The target is acylphosphatase, a small enzyme that hydrolyses acyl phosphates. The site considered here comprises a glycine-containing loop, the helix that follows it, and neighbouring loops and strands.

Target sequence: MGRTVRIIVRGRVQGVGYRAWTEREALARGLQGWVRNRLDGSVEALISGDERQVEDMLRACRHGPRLAAVDDVTVQESAEPAGDAFRTAPTI

The starting design is a helical minibinder of 63 residues: MSEEKIREKRKEMEDLLDDFLHNAFLKRMVGKEKGVSPEKVEKEIEEKFKLFLSEIERIIKSQ

Predicted complex (target, then binder):
């Protein structure tokens, strides 16, 4: 019952610790994938693992870390391979 | 406060600092490429720095 999603998080979400927070929360839930900043000011992530844990992670991403002000989370199902770890990826 | 708790707070503060610095670098780079006035870019960075400092203080004082 695995699930993989790609998300775009918009709002005041860069420079507020979102990536480190995402990595910690994903690892705590046993999820794989990556997170990165985008040049348009959004945060992008690939999140993969147990379906219930992915759903719980998505709920958490709508709030983010304390300093974040999340306006929107766009979720898209994905077939992209996630690897066996969760990492921060380079900004694009 | 335990030694483990101190390490956790230090890590949290380091992560927040790294993210602030990375974002400030990006704002300067993108602003220059798009012709945004340097004064506006620096003001936005300064406002975010104040939020950063406030969060550091909260982490230091938390249990």

No experiment stands behind what follows: structures and binding outcomes alike are computed predictions. Each trial mutates the running best and is compared with it.

The first trial makes K48→I in the binder's second helix, which is expected to strengthen the complex greatly. The lysine hydrogen-bonds to the backbone of target Q14 and lies against G15, whereas isoleucine only grazes G15. These contacts do not explain the gain, although avoiding a partly buried charge may contribute. The mutation is carried forward.

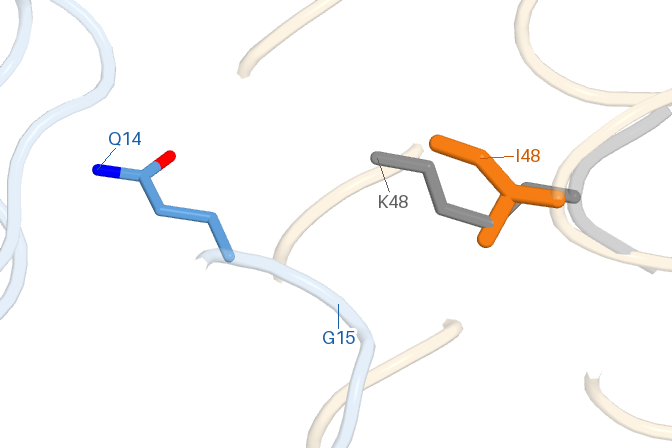
K48→I beside target Q14 and G15, with the old side chain in gray, the new one in orange and target residues in blue. The close-ups each come from a single predicted structure, whose polar contacts are dashed; the discussion ignores those that don't recur across predictions.

For E55→L, also in the second helix, the predicted direction of binding is sharply downward. Glutamate forms a salt bridge with target R66 and rests against R66 and L67, while leucine contacts V16 and L67 in a shifted pose. Binder E12 now pairs with target R66, but binder K11 approaches the like-charged target R24, and binder D19 and N23 lose packing against the target's Q14–G17 loop. The running best keeps E55.

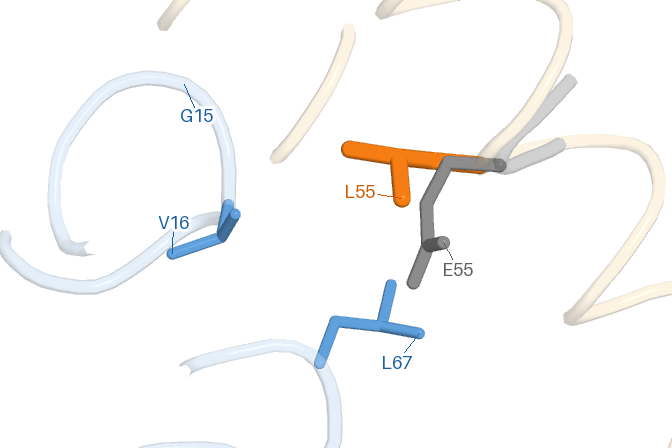
E55→L with target G15, V16 and L67, the old binder superimposed on the new pose.

If V30→A + E55→Q is introduced, binding is predicted to weaken greatly. Beforehand, V30 in the first helix only brushes target L39, and E55 pairs with target R66; afterwards, the binder cannot be placed reliably. Loss of the charge is a plausible cause, but the two mutations are not separated, and neither is kept.

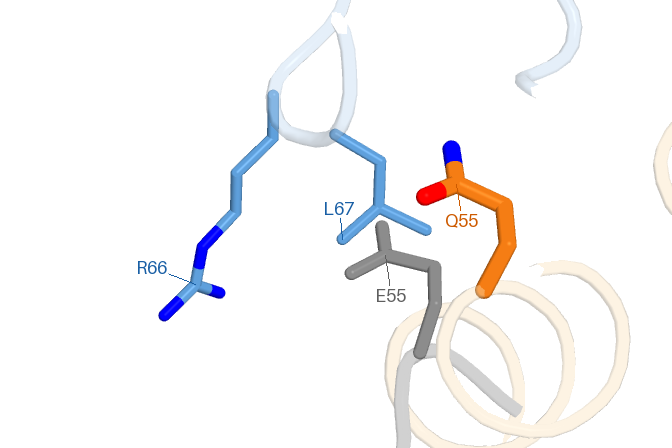
E55→Q with target R66 and L67.

With D19→T in place, modelled binding falls steeply. From the first helix, aspartate hydrogen-bonds to the backbone of target G15, V16 and G17 and forms a salt bridge with R19. Backbone amides beside an arginine make a natural seat for an anion, which neutral threonine presumably cannot fill. The variant has no dependable pose and is discarded.

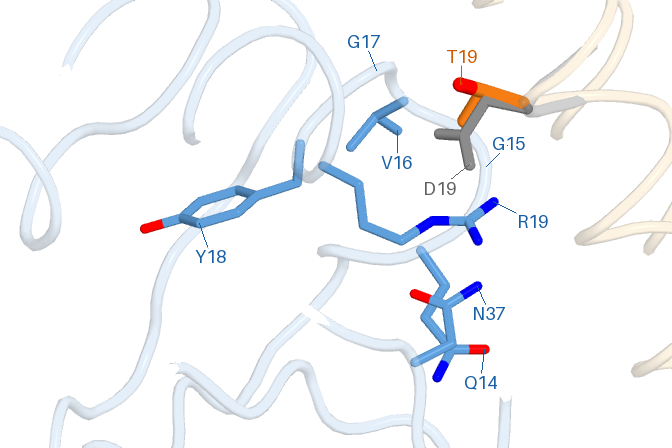
D19→T laid onto the earlier pose, with target Q14 to R19 and N37.

R58→A, in the second helix, is expected to weaken the complex greatly. The binder's arginine packs against target R66 despite their shared charge, and alanine hardly reaches it. The lost packing appears to outweigh any relief from repulsion, and R58 stays.

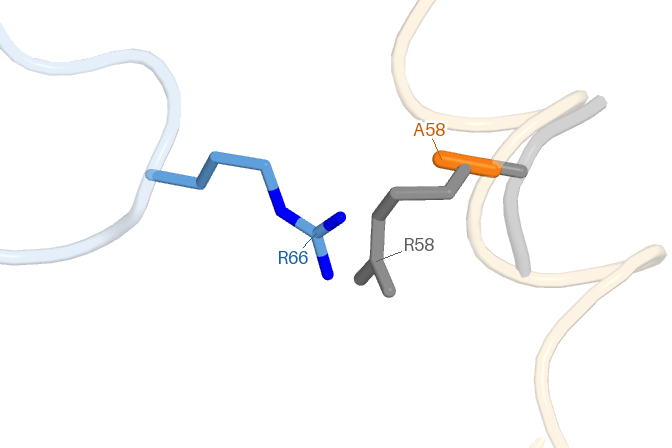
R58→A with target R66.

For D19→L, computed binding moves far downward. Leucine is branched like aspartate, but its side chain can neither accept hydrogen bonds from the target loop nor pair with target R19. No reliable pose emerges, suggesting that shape alone is insufficient here, and D19 is retained.

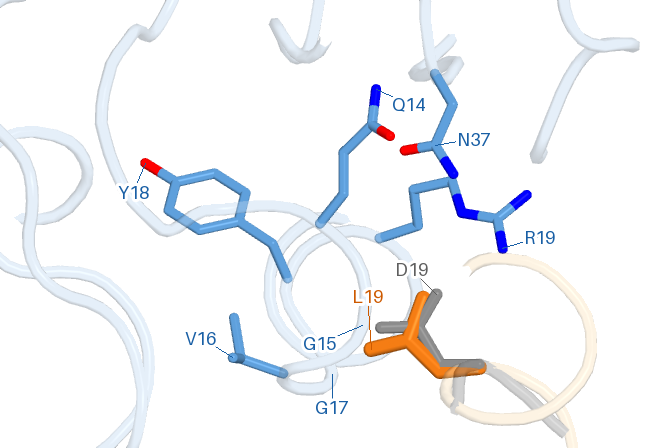
D19→L laid onto the earlier pose, with target Q14 to R19 and N37.

If R58→M is introduced, binding is predicted to weaken. Methionine is long and uncharged, yet it makes only glancing contact with target R66, where arginine packed. The penalty is smaller than with alanine but again points to lost packing. The running best is unchanged.

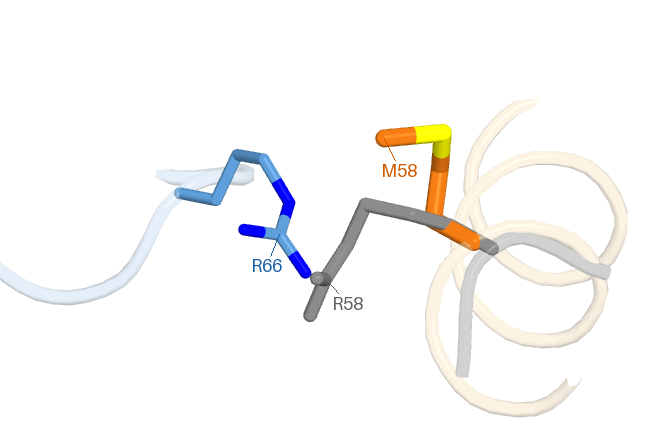
R58→M with target R66.

With D15→T in the first helix, predicted binding stays about level. In the running best, aspartate rests on target A20, without the salt bridge to target R24 seen in the starting design. Threonine scarcely meets A20, and binder E55 loses its packing against target R66. These losses seem to cost little, but the mutation is not adopted.

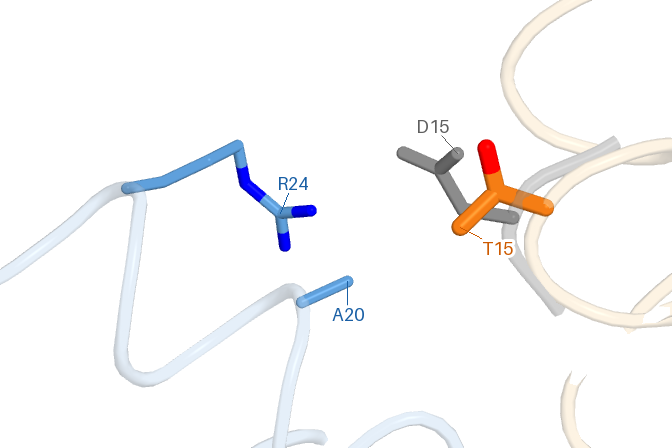
D15→T with target A20 and R24.

D15→E + H22→E, both in the first helix, is expected to strengthen the complex. The longer E15 keeps its contact with target A20 and reaches R24 to form a salt bridge. E22 replaces histidine's packing against target R19 with a salt bridge and preserves the hydrogen bond to target T91. Better charge pairing plausibly outweighs the loss of binder D19's hydrogen bond to target G15, although neither mutation can be credited alone. Both enter the running best.

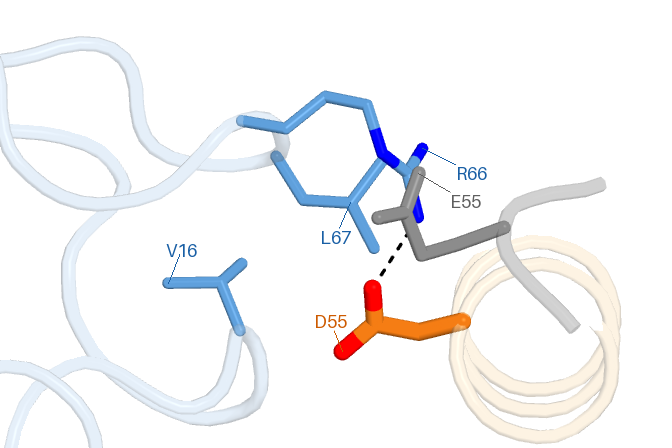
E55→D with target V16, R66 and L67.



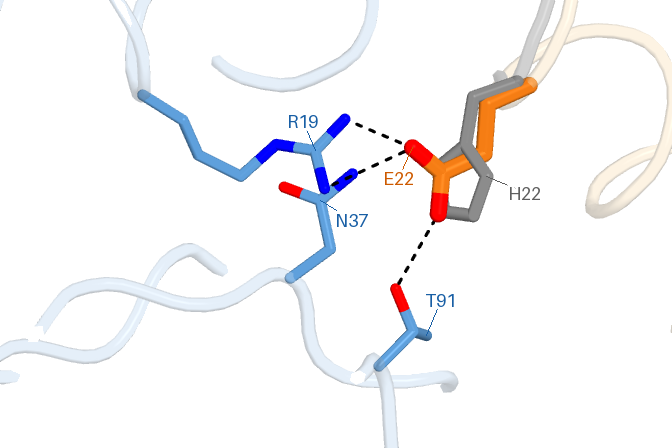
H22→E with target R19, N37 and T91.

Just before that double mutation, on the running best carrying only K48→I, comes E55→D, for which the predicted direction is sharply downward. Aspartate keeps the charge but is one methylene shorter, and the binder no longer has a credible pose. Glutamate's reach towards target R66 and L67 therefore seems to matter, and E55 is retained.

If R58→H is introduced into the running best, which now carries E15, E22 and I48, binding is predicted to stay about the same. Histidine maintains packing against target R66 and replaces the like-charge encounter with a hydrogen bond. This fits the inference that contact matters more than charge at this position. R58 remains.

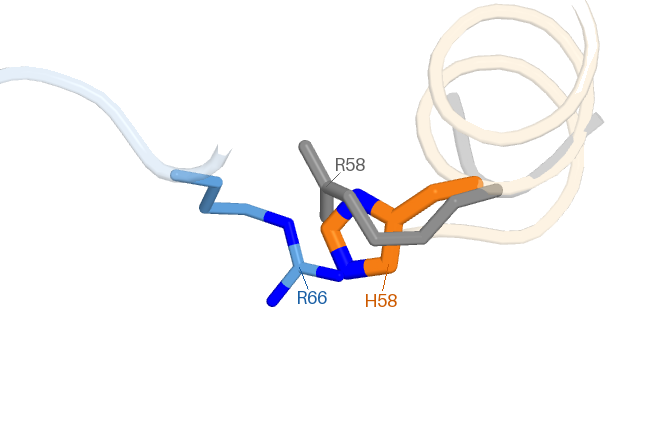
R58→H with target R66.

With N23→Y in the first helix, modelled binding rises. Tyrosine gives up asparagine's hydrogen bond to target Q14 but still lies against Q14 and G15. Binder D19 regains its hydrogen bond to the target G15 backbone, and binder I48 now packs against target R12 and G15. The aromatic ring may help seat both helices on the loop, and the mutation is carried forward.

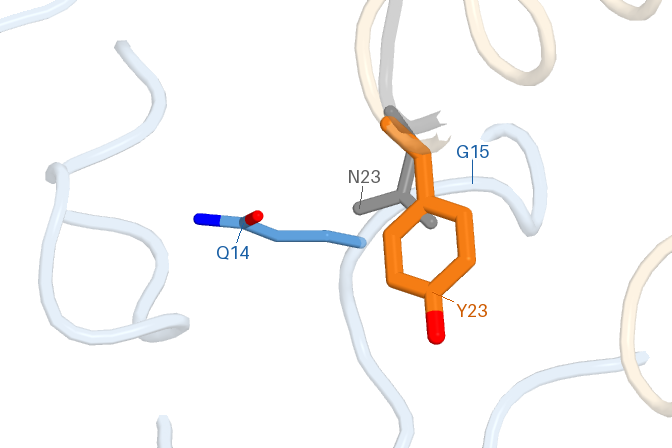
N23→Y with target Q14 and G15.

D19→N + L51→M is expected to weaken the complex greatly. Asparagine removes the charge that faces the target loop and R19, while methionine replaces a second-helix leucine resting on target R12 and L67. The variant cannot be positioned with confidence. The other D19 variants suggest that neutralisation is responsible, but an effect of L51→M cannot be excluded. Neither is kept.

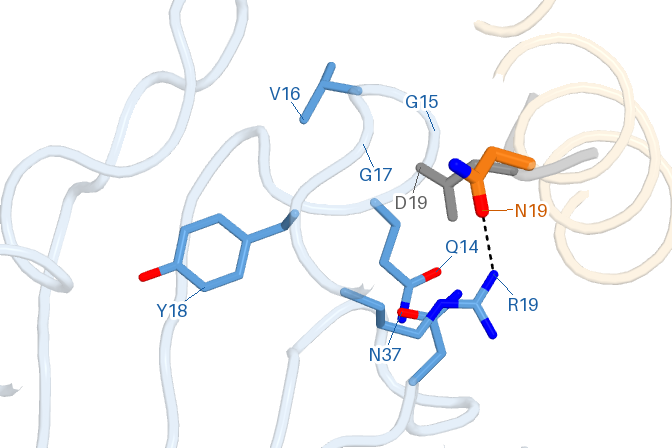
D19→N with target Q14 to R19 and N37.

For R58→Y, predicted binding shows no clear movement. Tyrosine removes the positive charge and, like histidine, still lies against target R66, which probably explains why it is tolerated. The running best is unchanged.

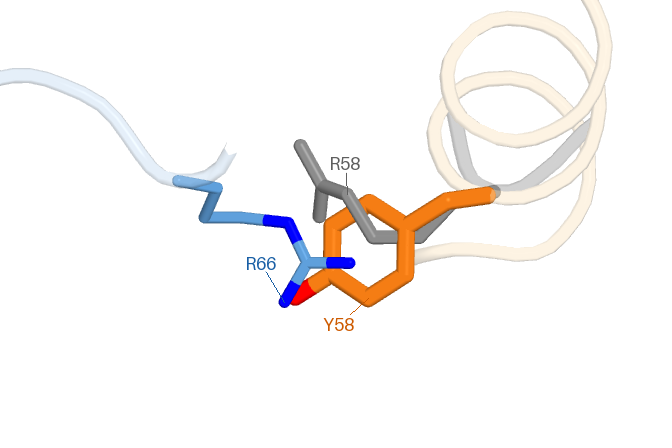
R58→Y with target R66.

If Y23→S + E55→Y is introduced, binding is predicted to weaken greatly. The small serine keeps contact with target Q14 but loses G15, while Y55 forfeits the salt bridge to target R66 and only skims L67. Binder I48 and L51 also lose their packing against target G15 and L67, respectively. Both helices appear to loosen, and the pair is discarded.

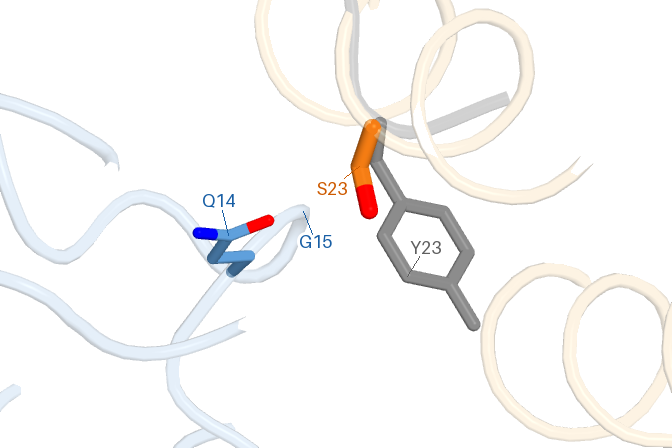
Y23→S with target Q14 and G15.

With E55→Y alone in place, computed binding falls. Tyrosine again loses the salt bridge to target R66 and most contact with L67, and new packing between binder L16 and target L67 evidently does not compensate. The drop is smaller than in the preceding trial, implying that Y23→S added to the loss there. E55 is retained.

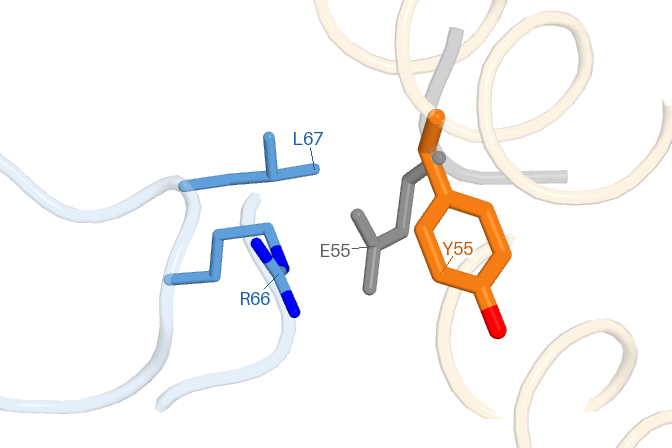
E55→Y with target R66 and L67.

The overall best design carries D15→E + H22→E + N23→Y + K48→I. Its interface is modelled with confidence, and it is predicted to bind far better than the starting design.

Final sequence: MSEEKIREKRKEMEELLDDFLEYAFLKRMVGKEKGVSPEKVEKEIEEIFKLFLSEIERIIKSQ

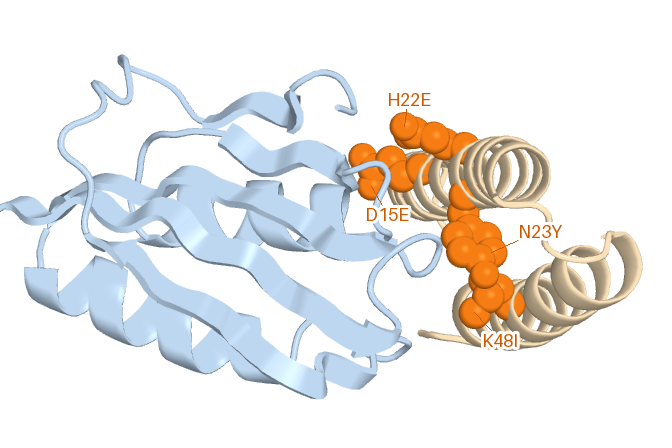
The final complex, with the target in pale blue, the binder in pale orange and side chains that differ from the start as orange spheres.

The predictions favor a binder that meets this arginine-rich site with well-placed acids. Aspartate at binder position 19 engages the target's G15–G17 backbone and R19, and glutamate at 55 has the charge and length to pair with target R66. Glutamates at 15 and 22, favored as a pair, extend this pattern to target R24 and R19. Around the target loop, the predictions prefer tyrosine at binder position 23 and isoleucine over lysine at 48. Position 58 calls for a side chain that packs against target R66, whether arginine, histidine or tyrosine. The changes to avoid are neutral residues at 19, shorter or uncharged replacements at 55, alanine or methionine at 58 and, probably, serine at 23.